Nanobody design against a bacterial BON domain-containing protein

The target was a bacterial BON domain-containing protein, possibly a single domain of it, with this sequence: MNQEEAKEVYQIRIKGRLDSSWSAWFDNMTLTFEKGETIISGAVADQAALHGLLVKVRDLGLTLIDVRRIERRDEQQNYSNGEN

The binder was a 120-residue nanobody that started as: QVQLVESGGGVVQPGRSLRLSCAASGFTGNIPSMGWYRQAPGKQRELVASIFTPIGKTNYADSVKGRFTISRDNSKNTMYLQMNSLKPEDTAVYYCAKLGVLVGDGPRYWGQGTQVTVSS

This is the structural model for those sequences.
Amino acid sequence: MNQEEAKEVYQIRIKGRLDSSWSAWFDNMTLTFEKGETIISGAVADQAALHGLLVKVRDLGLTLIDVRRIERRDEQQNYSNGEN
Amino acid sequence: QVQLVESGGGVVQPGRSLRLSCAASGFTGNIPSMGWYRQAPGKQRELVASIFTPIGKTNYADSVKGRFTISRDNSKNTMYLQMNSLKPEDTAVYYCAKLGVLVGDGPRYWGQGTQVTVSS
């Protein structure tokens, strides 16, 4: 029931500008535009939901630039601890 | 070759109906957004109706709401415009178009047009 509380935040970057009205198409994710690209951002429930969003990008004929998972602050690694 | 072919235009009396068809061929992949435009003599081409196929979302010009219905047969890549209660002011050449999804994208491909004349 609640063992997969995957609140992973993703950014899906596509070429060009999508009007914010397309947010509903992308499961009400936030659409922002910068430097010729639209960034579709928000929490994604699981891997199946992520792939569903990517299918939606394909179905619009959009050019996918990248997909990335946003690192959370409480997941900072202690990489600096490796050096004294 | 990419083609959009309209059919179904003609001369009709006010109050009658026509159904326009737009057959799309030569496109690779899905066509997510299509629309009908019209141009009366001496006027600019205007959007009449559009459909975003994946969810069936439609949009209509105010002048045709309640009278015109856009639809699409996904299995045939064919789009339709049912025009009811036609008025003389609906007289125009009607064009089928493939629409862009991105801001700043105008219609990408046009048909040759089909004449609709509503005679008084």

The site comprised target residues I14 and K15 in a strand, G16 to D19 and L62 in loops, and S21, W22, W25, D59 and L60 in helices. Numbering is sequential along each chain and follows no antibody scheme. All structures and effects on binding described here were computed, not measured.

In the starting model, which was the first baseline, P32 of the binder's CDR1 loop rested on target L60. In CDR2, F52 met target W22 and P54 met target W25. In CDR3, V101 touched target W22 and L60, while L102 and V103 lay along the target loop around R17.

The first design changed F to L at position 52, L to E at position 102 and V to Q at position 103. Binder F52 had touched target W22, L102 had nestled against target G16, R17, L18 and L62, and V103 had touched target R17 and D19. Predicted binding was greatly reduced, and the binder could not be placed reliably. Making two nonpolar contact residues polar may have been costly, though the substitutions were not separated.

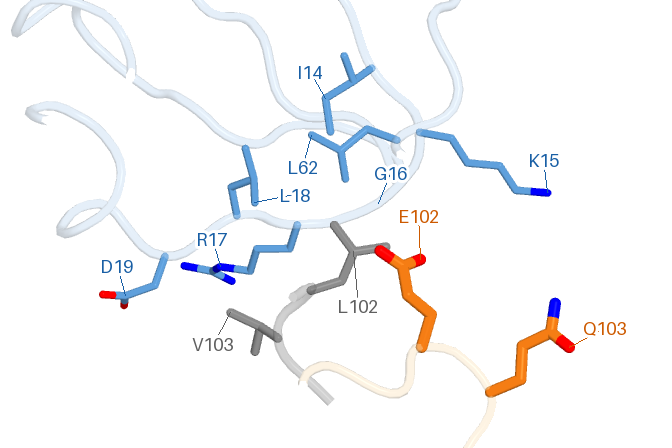
L to E at position 102 and V to Q at position 103 are laid onto the earlier pose, with old side chains gray, new ones orange, and target I14 to D19 and L62 blue. Here and below, any dashes link polar atoms that lie close in one sampled model; the discussion ignores those that don't recur across predictions.

A single substitution, L to Q at position 102, replaced the CDR3 leucine that sat against target G16, R17, L18 and L62. This design scored below the baseline. Its position on the target was too uncertain to read contacts from. Glutamine is close to leucine in size, so its polar amide was probably a poor partner for the two target leucines.

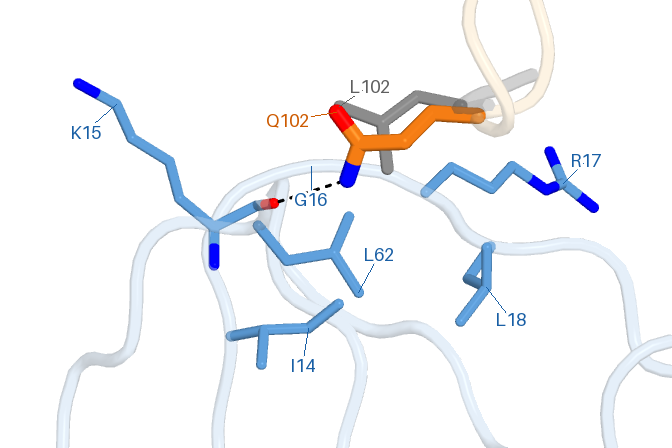
L to Q at position 102 is shown with target G16, R17, L18 and L62.

The same leucine, beside target L18 and L62, was next changed from L to F at position 102. The substitution was predicted to be harmful, and no dependable binding arrangement emerged. Phenylalanine is also nonpolar, which suggested that this spot needed a particular size and shape as well as a greasy side chain.

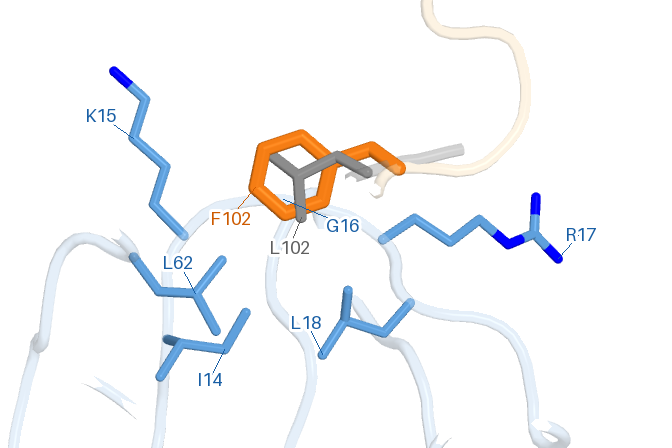
L to F at position 102 appears among target I14 to L18 and L62.

Another design combined G to S at position 29, V to P at position 103 and P to A at position 107. Of the old residues, only V103 had steady contacts, touching target R17 and D19 and forming a hydrogen bond between its own backbone and that of R17. The combination was expected to hurt badly, and it left the binder's placement unresolved. Proline lacks an amide hydrogen and restricts the backbone, so it may have disrupted that pairing.

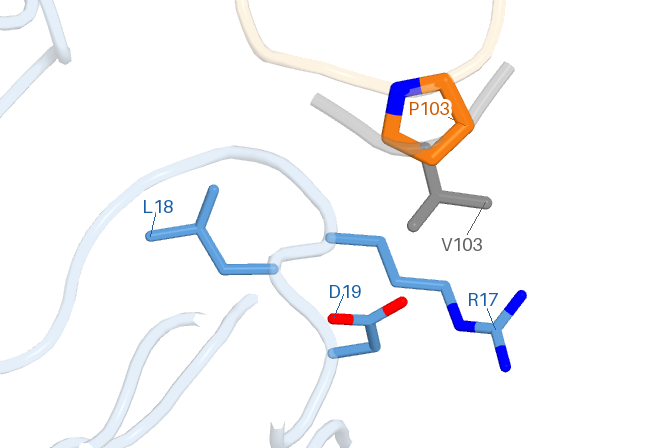
V to P at position 103 is drawn beside target R17, L18 and D19.

In CDR2, F to I at position 52 replaced the aromatic ring that had leaned on target W22. Predicted binding was improved, and this design became the baseline. I52 kept the contact, and binder P54 and I55 now reached target W22 too, although binder V101 lost touch with target L60. The smaller side chain probably let more of CDR2 settle around the tryptophan.

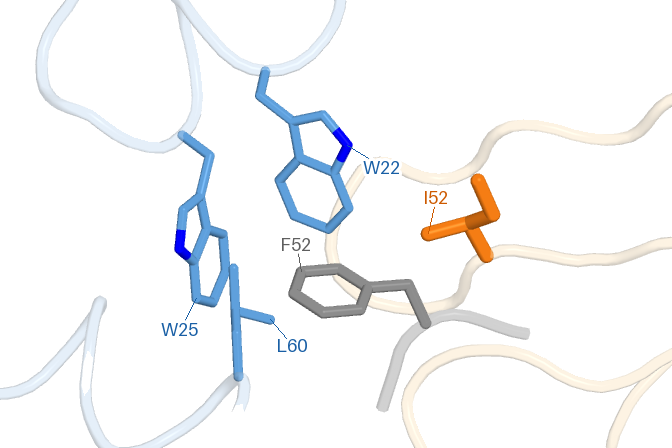
F to I at position 52 is shown with target W22, W25 and L60.

Nearby, P to W at position 54 altered a residue that now touched both target W22 and W25. The substitution was predicted to be damaging. W54 still met both tryptophans and binder V101 gained target L18, but binder I55 lost target W22. The added bulk, or the loss of proline's stiffness, may have disturbed the fit of CDR2.

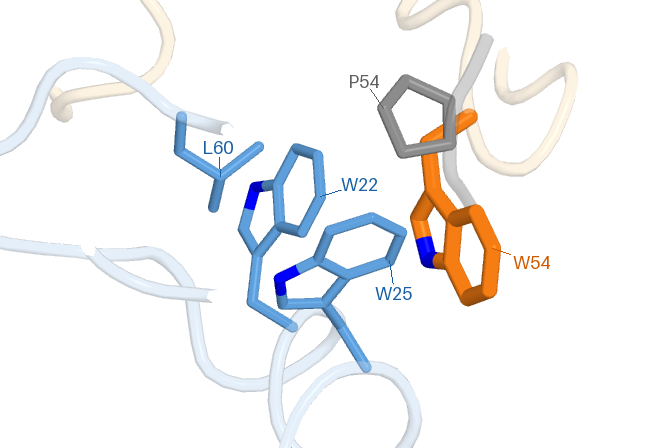
P to W at position 54 appears beside target W22, W25 and L60.

The next design carried S to A at position 33, T to I at position 58 and V to I at position 103. Binder S33 and T58 had no lasting contact with the target, whereas V103 lay against target R17 and D19. It scored above the baseline, and all three substitutions were carried forward. I103 kept those contacts and the backbone hydrogen bond, A33 and I58 made no steady contacts, and binder V101 gained target L18. Isoleucine may have added nonpolar surface while preserving valine's branching near the backbone, but its share of the gain was not isolated.

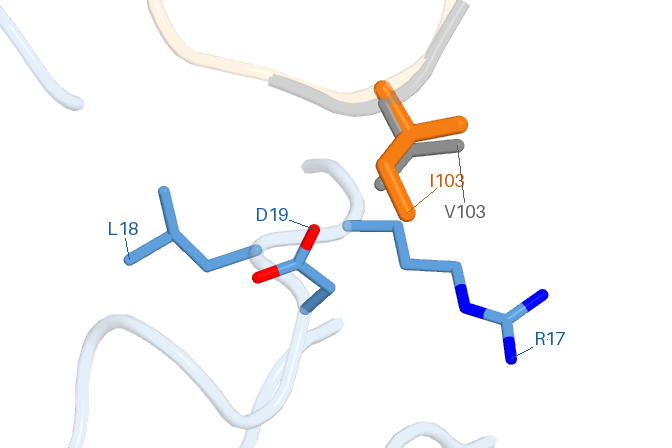
V to I at position 103 is drawn with target R17, L18 and D19.

I to N at position 55 was then tried with L to H at position 102 and I to M at position 103. Binder I55 had touched target W22, and the other two had lined the target's R17 loop. Predicted binding fell sharply, with no trustworthy model of the complex. Polar groups in place of two aliphatic contacts offered one plausible explanation.

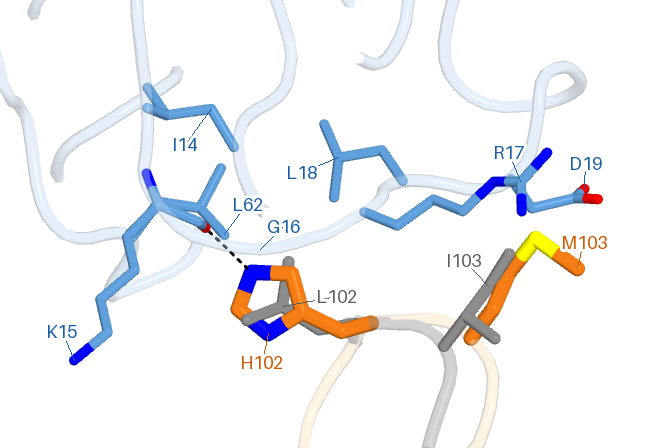
L to H at position 102 and I to M at position 103 are shown with target I14 to D19 and L62.

A design spanning all three binding loops changed P to A at position 32, I to F at position 52 and I to P at position 103. The old residues had touched target L60, W22, and R17 with D19, respectively. The set was predicted to be very harmful. A32 and F52 kept their partners, but P103 only grazed target R17, losing the hydrogen bond and the D19 contact, and binder V101 lost target L18. The broken backbone pairing probably contributed, as may the return of the less favored phenylalanine.

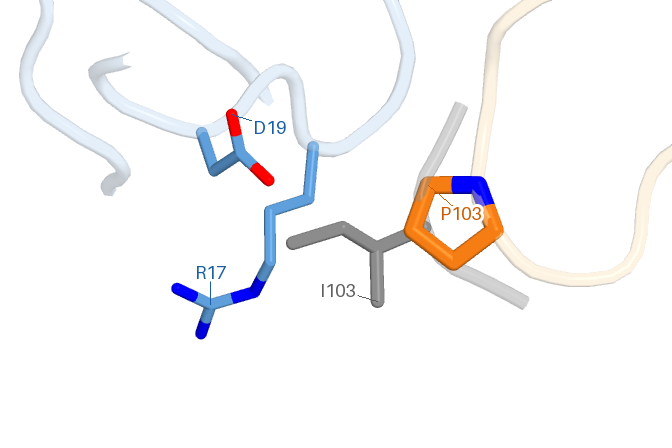
I to P at position 103 appears next to target R17 and D19.

Larger side chains came with I to W at position 52, P to L at position 54 and I to W at position 103. Binder I52 had met target W22, P54 both target tryptophans, and I103 target R17 and D19. The design scored far below the baseline. All of these contacts survived, including the backbone hydrogen bond, so the contacts did not explain the drop.

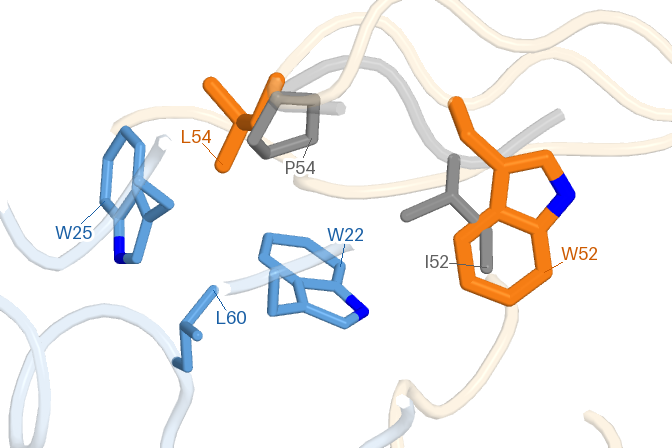
P to L at position 54 and I to W at position 52 are drawn with target W22, W25 and L60.

Another design made the substitutions P to M at position 54, I to R at position 55 and I to E at position 103. The two CDR2 residues had covered the target's tryptophan patch, and I103 had rested on target R17 and D19. Together they were predicted to be severely damaging, and the binder found no convincing position. Glutamate might seem a match for target R17, but acidic D19 lay alongside and could have repelled it. The CDR2 changes could equally have been responsible.

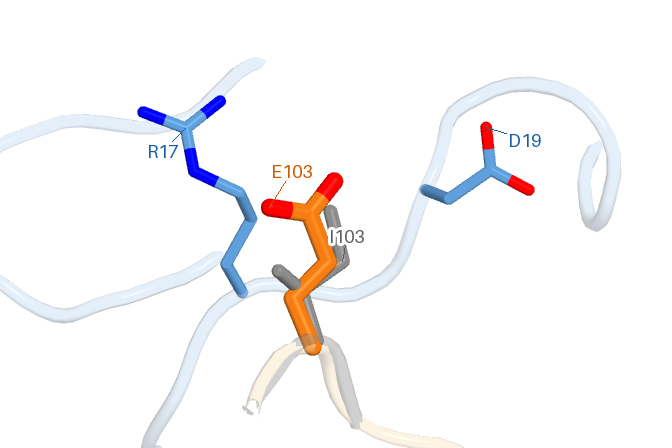
I to E at position 103 is shown beside target R17 and D19.

G to S at position 29 was then tested alone, at a CDR1 position with no steady target contact. Predicted binding was essentially unchanged, and the baseline kept its glycine. S29 merely brushed target D59. This suggested that the serine had not been the main problem when it accompanied proline at position 103.

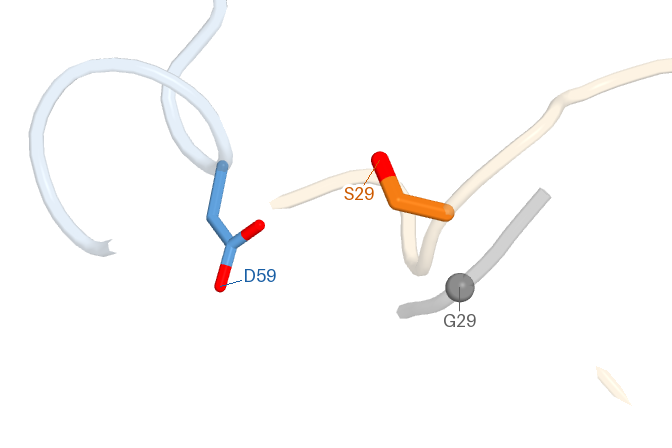
G to S at position 29 appears with target D59.

An exchange among nonpolar residues followed: I to L at position 52, L to F at position 102 and I to L at position 103. Binder I52 had touched target W22, while the CDR3 pair had covered target G16 to D19 and L62. These substitutions were expected to hurt greatly, and no reliable contacts could be assigned. F102 had already scored poorly alone, and the result again implied that shape mattered beyond hydrophobicity.

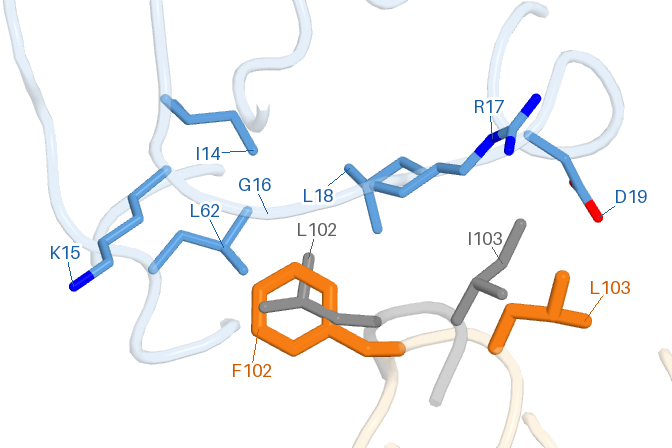
L to F at position 102 and I to L at position 103 are drawn among target I14 to D19 and L62.

P to R at position 32 was combined with L to T at position 102 and I to F at position 103. Binder P32 had rested on target L60, L102 had reached target L18 and L62, and I103 had paired with target R17. Predicted binding was much reduced, and the arrangement of the complex was uncertain. Threonine may have been too short and polar for the target leucines, though either accompanying substitution could also have mattered.

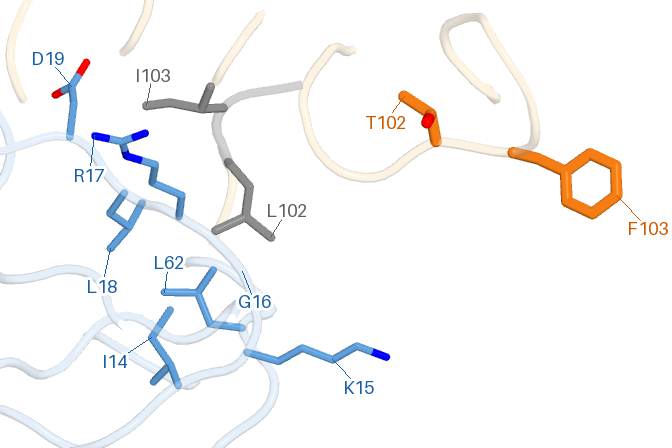
L to T at position 102 and I to F at position 103 are laid onto the earlier pose beside target I14 to D19 and L62.

The next design changed I to R at position 52, I to V at position 103 and G to E at position 106. Binder I52 had touched target W22 and I103 target R17 and D19, while G106 had no regular partner. The set was predicted to be tolerated, scoring about level with the baseline, and was not carried forward. R52 still lay against target W22, V103 kept the contacts and hydrogen bond, and E106 made no steady contact. Arginine's flexible chain and charged tip can both lie against an aromatic ring, which may explain its acceptance.

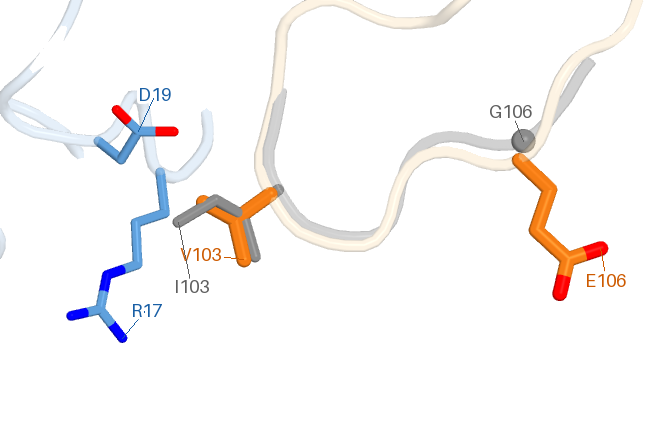
I to V at position 103 and G to E at position 106 are shown with target R17 and D19.

Further along CDR3, a design changed D to E at position 105, G to P at position 106 and R to K at position 108, none of which had consistently touched the target. The combination was predicted to be advantageous and became the baseline. The new residues made no steady contacts either, leaving the gain unexplained by the interface. Proline might have stiffened the loop in a useful shape, but it was not tested alone.

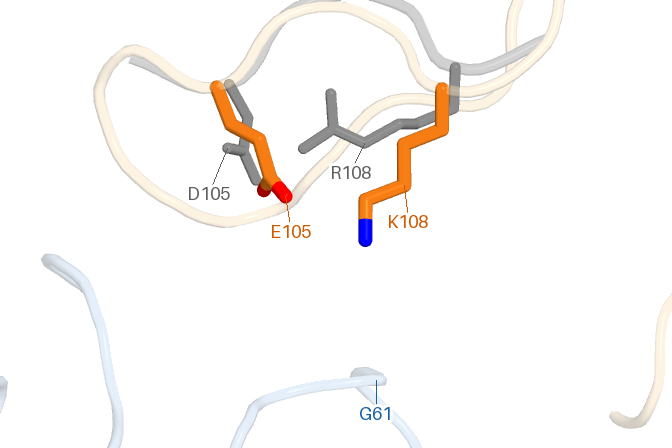
R to K at position 108 and D to E at position 105 appear with target G61.

That design was the best overall, with this sequence: QVQLVESGGGVVQPGRSLRLSCAASGFTGNIPAMGWYRQAPGKQRELVASIITPIGKINYADSVKGRFTISRDNSKNTMYLQMNSLKPEDTAVYYCAKLGVLIGEPPKYWGQGTQVTVSS

It differed from the start by carrying A33, I52, I58, I103, E105, P106 and K108, and its predicted binding was greatly improved. The modelled interface, which was of moderate confidence, also included a salt bridge from binder K57 to target D19.

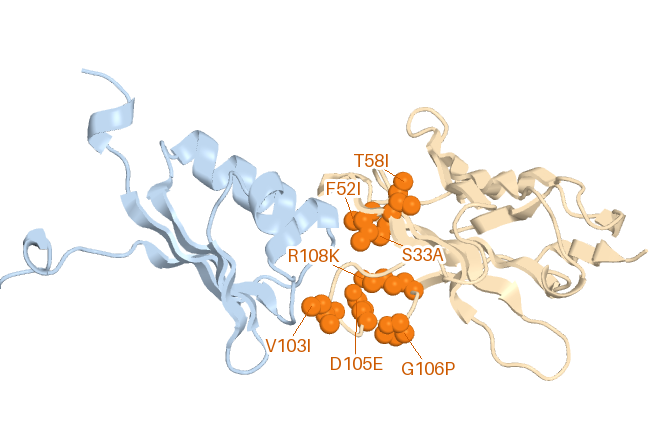
The whole final complex is shown with the target pale blue, the binder pale orange and the side chains that differ from the start as orange spheres.

The predictions favored a binder that covered two neighboring patches, mostly with compact nonpolar side chains. Along the target's R17 loop, they favored leucine at binder position 102, against target L18 and L62, and isoleucine or valine at position 103, with its backbone hydrogen bonded to target R17. At the target's W22 and W25 patch, they favored isoleucine over phenylalanine at position 52 and proline over tryptophan at position 54, although arginine at 52 was tolerated in one combination. Binder P32, I55, K57 and V101 completed the interface, but their individual requirements were not established.

The predictions argued against polar or aromatic residues at position 102, proline at position 103 and large rings at positions 52 and 54. Every design that replaced L102, or put anything but valine or isoleucine at position 103, scored below its baseline, although the evidence at 103 came entirely from combined substitutions. Binder positions without steady contacts, such as 29, 33, 58, 105, 106 and 108, left more room for change.